The site on this Pseudomonas HNH endonuclease signature motif containing protein posed a mixed chemical problem. Its loops exposed backbone in need of hydrogen-bond partners, while its aromatic and other nonpolar side chains lay among arginines, so a binder had to cover greasy surface without stranding polar groups.

The target sequence was: MDKDYLNACLSYCPDTGVLTWRSRPVEHFVSQAACNSWNGRFAGKLAGSMRASADRPYLTCRLGGVQMFCHRIIKMMLGANIEGMDVDHLNGNGLDNRLCNLRVVSRRENNMNIRKQARNSSGVTGVCLHRCGNSYGAFIIRRSKREWLGSFDNIFDAAAARKSAENRYGFGPSHGLQMNHHASFA

The starting design, a 94-residue minibinder, was: MAVPPLSMEDEDGLWYEVPLGEDGKSFELAVESDKDGKIAFEVFKQDGDKYYEIDSNGNEKEIDENDPKYKKIIENFKKLAEELKKYVEKLRKQ

All structures and outcomes here were computed rather than measured, and real binding may differ.

In the starting model, binder residues P4 to S7 ran along the target loop around M50, and the binder's fourth strand met the target's H28 to V30 and the helix carrying W38. Binder E9, G13, W15 and E32 gathered around target R62. Each round edited the incumbent, the best design so far.

In round 1, predicted binding under E9Q and K38I was greatly impaired. Binder E9, on the first strand, had formed a salt bridge with target R62, which the neutral glutamine only grazed. On the fourth strand, isoleucine kept the lysine's packing against target F29 and V30 but lost H28, while binder D34 picked up target G65. The missing charge pair was a plausible cost, though the two edits could not be separated.

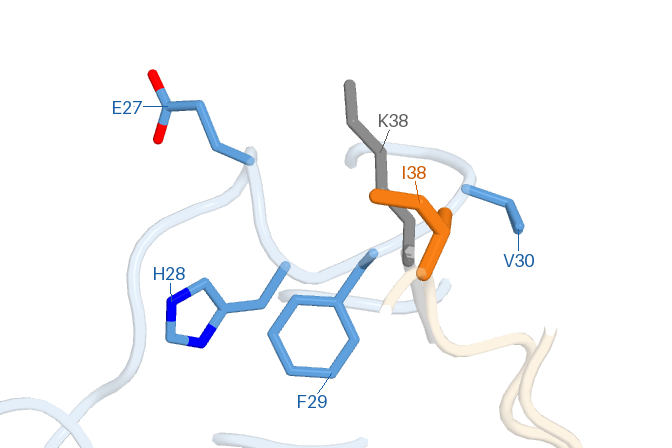
Binder edit K38I is shown with the old side chain in gray, the new one in orange, and target E27, H28, F29 and V30 in blue. Here and below, any dashes link polar atoms that lie close in one sampled model; the description keeps to bonds found in a majority of the models.

With E32D and S56I in round 2, modelled binding weakened sharply. Binder E32, on the third strand, had rested against target R62, and the loop residue S56 against target A33. Aspartate kept the charge on a shorter arm, and isoleucine put bulk where a small polar group had been. The variant could not be placed reliably, so there were no new contacts to show which mattered.

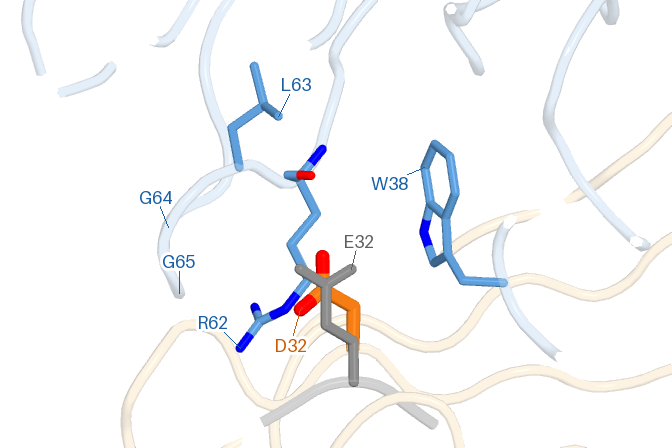
Binder edit E32D is laid onto the earlier pose, beside target W38, R62, L63, G64 and G65.

Round 3's E32D and Y87R, compared with the incumbent, were predicted to reduce affinity greatly. Binder Y87, on the helix, had no lasting target contact, and again no dependable arrangement emerged. Suspicion fell on shortening the acid beside target R62, the edit shared with round 2, although each partner edit could have done its own damage.

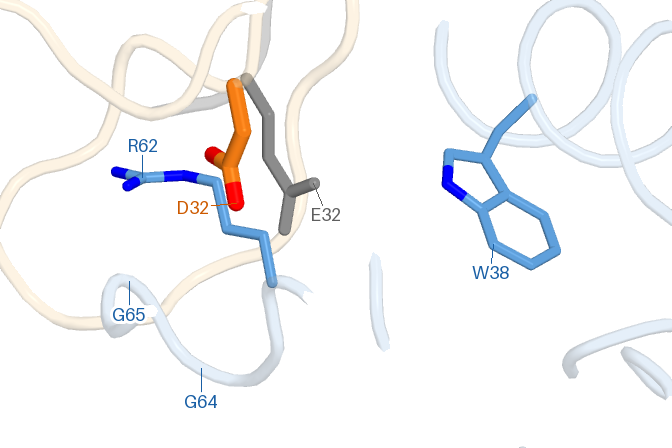
Binder edit E32D is superimposed on the earlier pose, with target W38, R62, G64 and G65.

In round 4's P5I, L20E and K38E variant, the computed association with the target was far weaker than in the incumbent. Isoleucine preserved the loop proline's packing on target S49 and its main-chain hydrogen bond to M50. On the second strand, L20E gave up a glancing touch on target M50. Binder E38 still lay against target F29 and V30 but left H28, while binder E32 came off target R62 and binder D34 met target G65. With so much packing retained, the charge reversal, or an acid in place of a leucine that perhaps supported the fold, may have contributed.

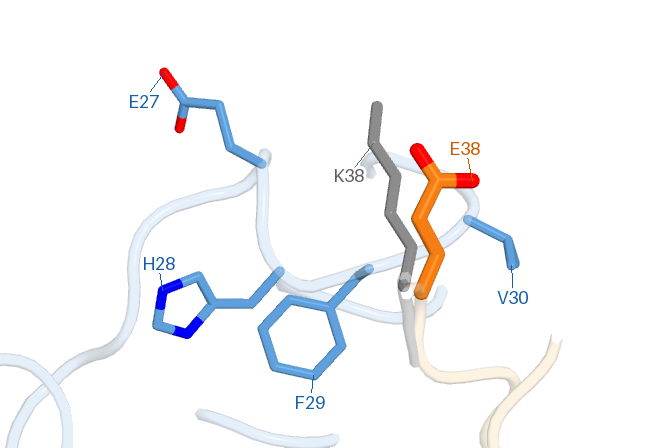
Binder edit K38E appears against target E27, H28, F29 and V30.

For V3L, K38V and D55L in round 5, the predicted verdict on binding was strongly unfavorable. Binder V3, in the opening loop, had only brushed target M50, and D55, on the fifth strand, had no regular partner. The model settled on no trustworthy placement. Valine may have been too short to replace the lysine chain lying across target H28, F29 and V30, but that remained a guess.

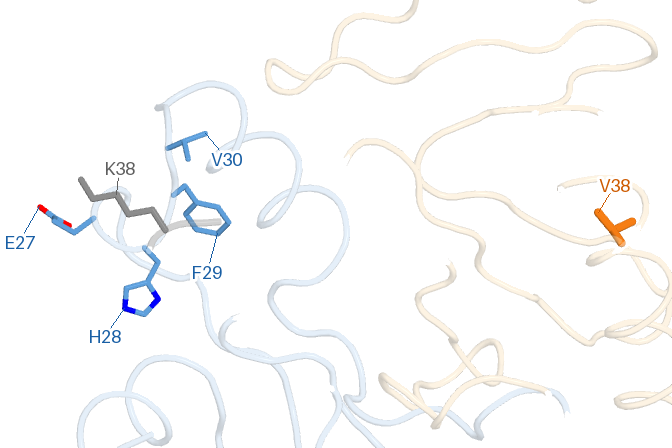
Binder edit K38V is laid onto the earlier pose, near target E27, H28, F29 and V30.

In round 6, expected binding under L6K and I54H was severely impaired. Binder L6, on the first strand, had made a natural nonpolar pairing with target M50, while I54, on the fifth, had no sustained target contact. The variant's position was uncertain. A charge beside the methionine could have spoiled that patch, or the histidine could have disturbed the binder's own sheet.

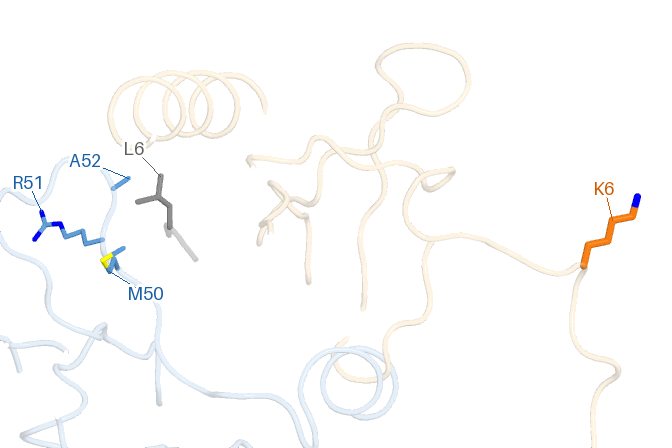
Binder edit L6K is overlaid on the earlier pose, with target M50, R51 and A52.

With E32K and I54V in round 7, predicted binding fell steeply. I54V trimmed only a methyl group from a residue outside the interface, whereas E32K put a positive charge where an acid had lain against target R62. Repulsion was the more obvious suspect, but there was no reliable complex in which to check it.

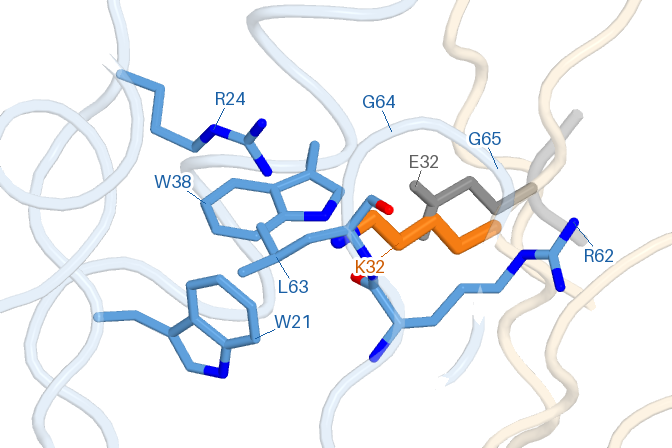
Binder edit E32K is set onto the earlier pose, among target residues including R24, W38 and R62.

Round 8's P4K, K35D and D55A were predicted to lower affinity relative to the incumbent. In the opening loop, binder P4 had touched both target M50 and L59, and lysine kept only M50. On the third strand, binder D35 settled against target V30, which the lysine had merely skimmed, and position 55 stayed clear of the target. Binder K38 lost target H28, and binder D34 gained target G65. The compact proline ring probably suited its nonpolar patch better than a flexible, charged chain.

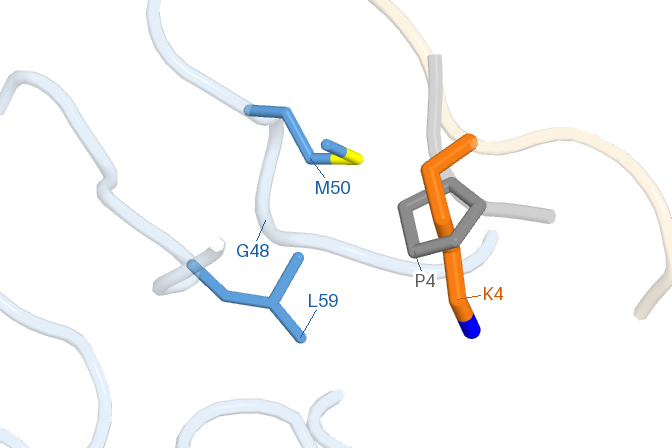
Binder edit P4K is shown with target G48, M50 and L59.

In round 9's E17Q and F41I variant, the modelled hold on the target was much weaker than the incumbent's. Binder F41, on the fourth strand, had nestled against target S37, W38 and F42, while E17, on the second, had only fringe contact with target R41, F42 and S49. No convincing pose was found. The likelier cost was the ring, since a branched isoleucine offers aromatic neighbors no comparable flat face.

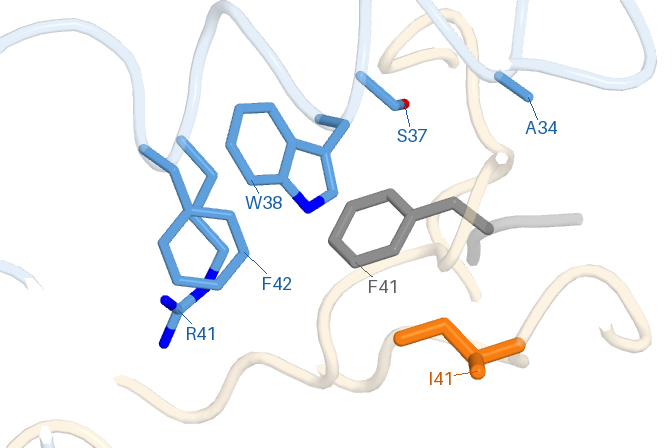
Binder edit F41I is laid onto the earlier pose, beside target A34, S37, W38, R41 and F42.

For S7T, W15Q and Y87Q in round 10, the computed verdict on binding was unfavorable. Binder S7 had stitched the first strand to the target, hydrogen bonding to S49 and the backbone of M50 and A52. Threonine retained only a faint touch on target S49, and binder P5 lost its hold on the same loop, suggesting that the extra methyl crowded a close backbone pairing. On the second strand, Q15 still met target R62 as the tryptophan had, and position 87 remained unengaged. Binder E32 left target R62, and binder F41 gained target A34.

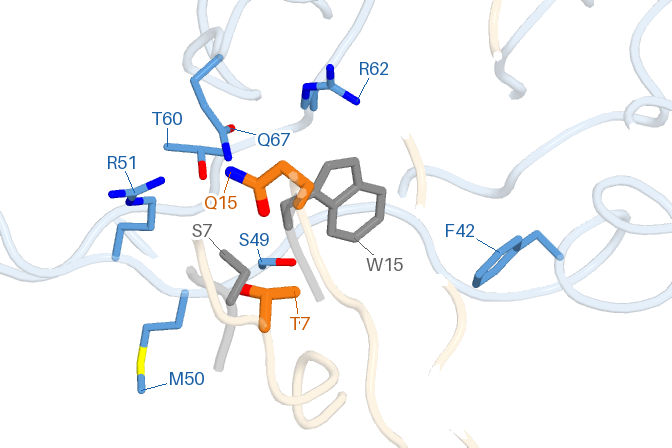
Binder edits S7T and W15Q appear with target residues including S49, M50, R62 and Q67.

In round 11, predicted binding under S26T and A40G was improved. Binder position 26, in a loop, made no steady contact before or after, and removing the methyl at position 40 loosened the fourth strand's packing on target V30. Binder K35 now lay against that valine and binder D34 against target G65, while binder P5, E32 and K38 stopped packing on target S49, R62 and H28, respectively. These exchanges did not clearly explain the gain. Both edits were carried forward in the new incumbent.

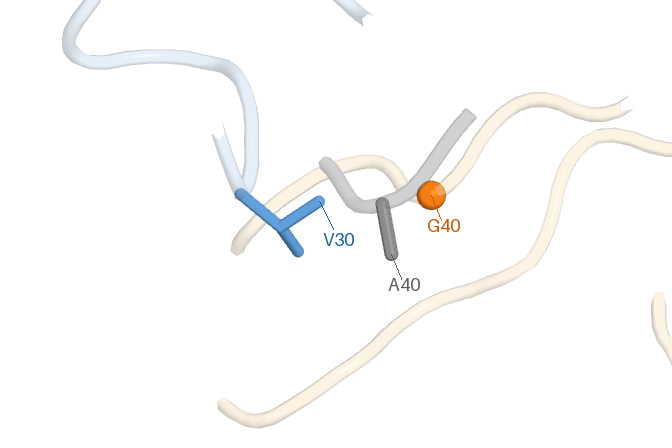
Binder edit A40G is shown next to target V30.

With P4F, G13S and L80W in round 12, modelled binding weakened. Phenylalanine reached the same target M50 and L59 as the proline, and serine on the second strand grazed target R62 as the glycine had. On the helix, tryptophan lost the leucine's light touch on target A52. The binder shifted, bringing its P5 onto target S49 and its E9 into a salt bridge with target R51. The added bulk may have forced that move, but the contacts gave no clear reason for the loss.

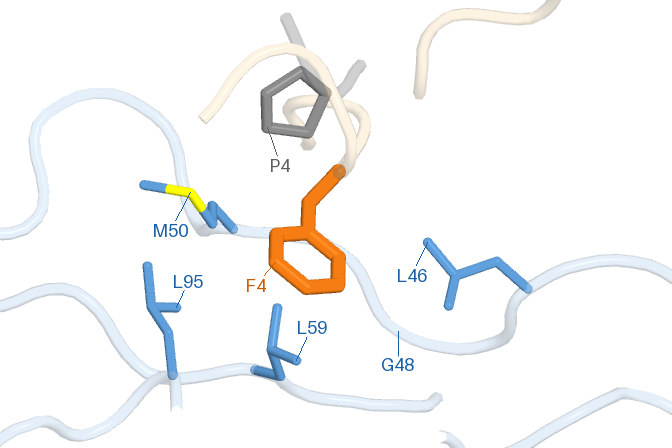
Binder edit P4F is shown with the old binder laid onto the new pose, near target L46, G48, M50, L59 and L95.

Round 13's A2P, M8F and P19A, compared with the incumbent, were predicted to enhance affinity. In the opening loop, proline found target L46, where alanine had had no partner. On the first strand, F8 kept the methionine's slight contact with target A52 and also brushed W148, and on the second, A19 just reached target R41. Binder P5, L6 and E9 gained packing on target S49, A52 and S151, respectively, while binder L14 left target R62 and Q67. The amino-terminal stretch seemed better seated, though no single edit could be credited. All three passed into the new incumbent.

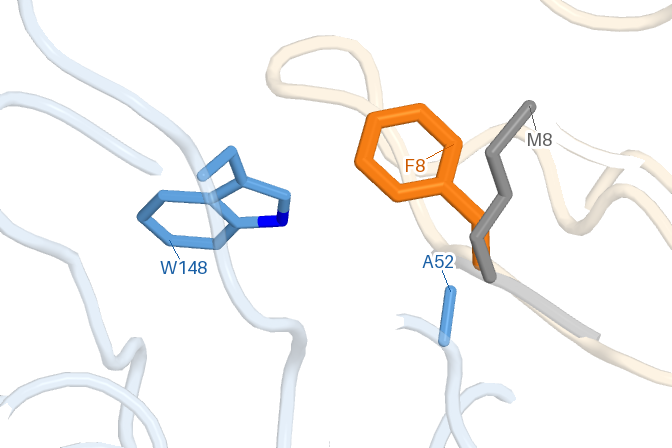
Binder edit M8F is shown with the old binder laid onto the new pose, beside target A52 and W148.

In round 14's W15I, A19F and E32D variant, the predicted association was far weaker than in the incumbent. Binder W15 had spanned target R62 and Q67, and isoleucine reached only the arginine. Binder E32 had been hydrogen bonded to target W38, whereas aspartate paired with R62 instead. Binder F19 packed against target F42, and binder E17 and E22 found polar partners in target S49 and K45. However, binder S7 lost its bond to target S49, and binder E9 lost target Q67 and G150. The new contacts, salt bridges included, apparently could not repay a smaller residue at 15 and a loosened first strand.

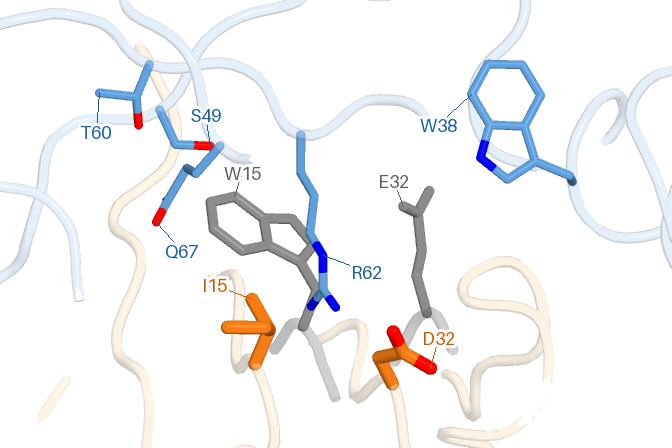
Binder edits W15I and E32D appear with target W38, S49, T60, R62 and Q67.

For E17R, A30G and E32L in round 15, the expected effect on binding was unfavorable. Binder position 17 moved from target S49 to F42, and glycine on the third strand gave up the alanine's packing against target R41 and F42. Leucine could not make the glutamate's hydrogen bond to target W38, and only skimmed it and R62. Binder S7 gained a bond to target Q67, but binder E9 lost target Q67 and G150, and binder L6 lost target A52. The cost may thus have been shared between the third strand and the first.

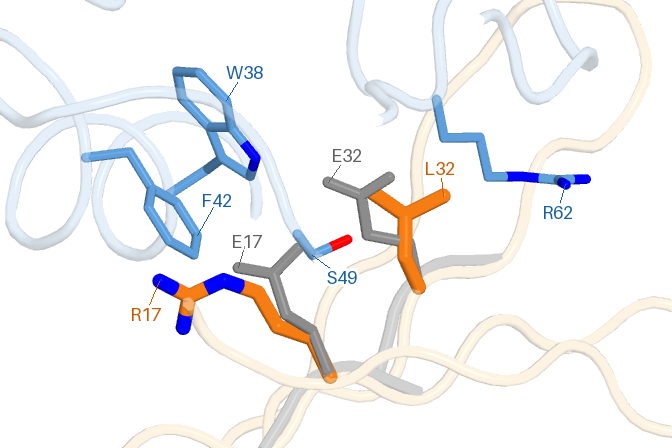
Binder edits E17R and E32L are shown with target W38, F42, S49 and R62.

In round 16, computed binding under E9K, D10H and E11I was greatly impaired. These acids ended the first strand and began the next loop. Binder E9 had hydrogen bonded to target Q67 and S151 while lying against W148 and G150, and binder D10 and E11 had held target W148 by a backbone hydrogen bond and by packing. None of the replacements kept a steady contact. The binder shifted, its L6 leaving target M50 and its S7 losing bonds to target S49 and A52, although its E17 and E32 engaged target S49 and R62. Stripping negative charge near several target arginines probably dislodged the segment.

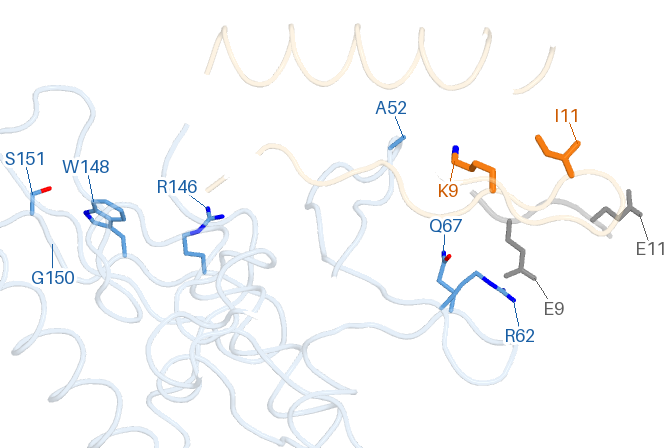
Binder edits E9K and E11I appear with target residues including Q67, R146, W148, G150 and S151.

The best design overall came from round 13 and carried A2P, M8F, P19A, S26T and A40G. It was predicted to bind far better than the start, with a confidently modelled interface.

Its sequence was: MPVPPLSFEDEDGLWYEVALGEDGKTFELAVESDKDGKIGFEVFKQDGDKYYEIDSNGNEKEIDENDPKYKKIIENFKKLAEELKKYVEKLRKQ

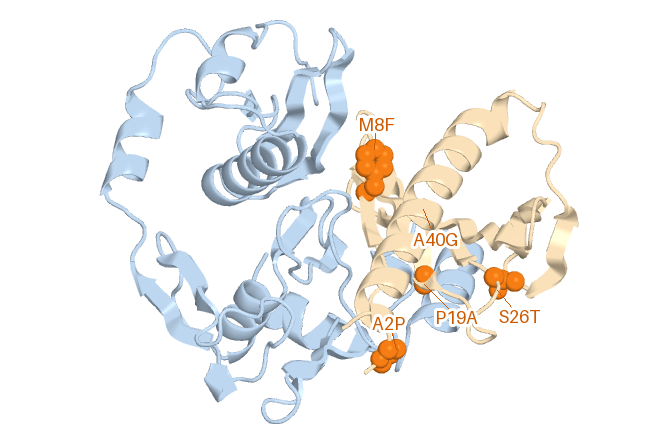
The whole final complex is shown with the target in pale blue, the binder in pale orange, and side chains that differ from the start as orange spheres.

The predictions favored a binder that paired backbone with two target loops, through binder P5 and S7 at target M50 and A52, and binder I39 at target H28 and V30. Around the first pairing they favored a small serine at 7, prolines at 2 and 4, and a nonpolar leucine at 6. Around the second they favored a long lysine at 38, with an aromatic ring at 41 and alanine at 30 against the target helix. Elsewhere, the preferred binder had a broad tryptophan at 15 over target R62 and Q67, a full-length glutamate at 32 reaching target W38, and acids at 9 to 11 facing the target's W148 strand.

Since edits always came in groups, each preference remained an inference. On that footing, the predictions argued against branching at binder position 7, positive charge at 4, 6, 9 or 32, shorter side chains at 32 or 38, and loss of the rings at 15 or 41. They also gave no support to buying a new salt bridge at the expense of the first strand's hydrogen bonds.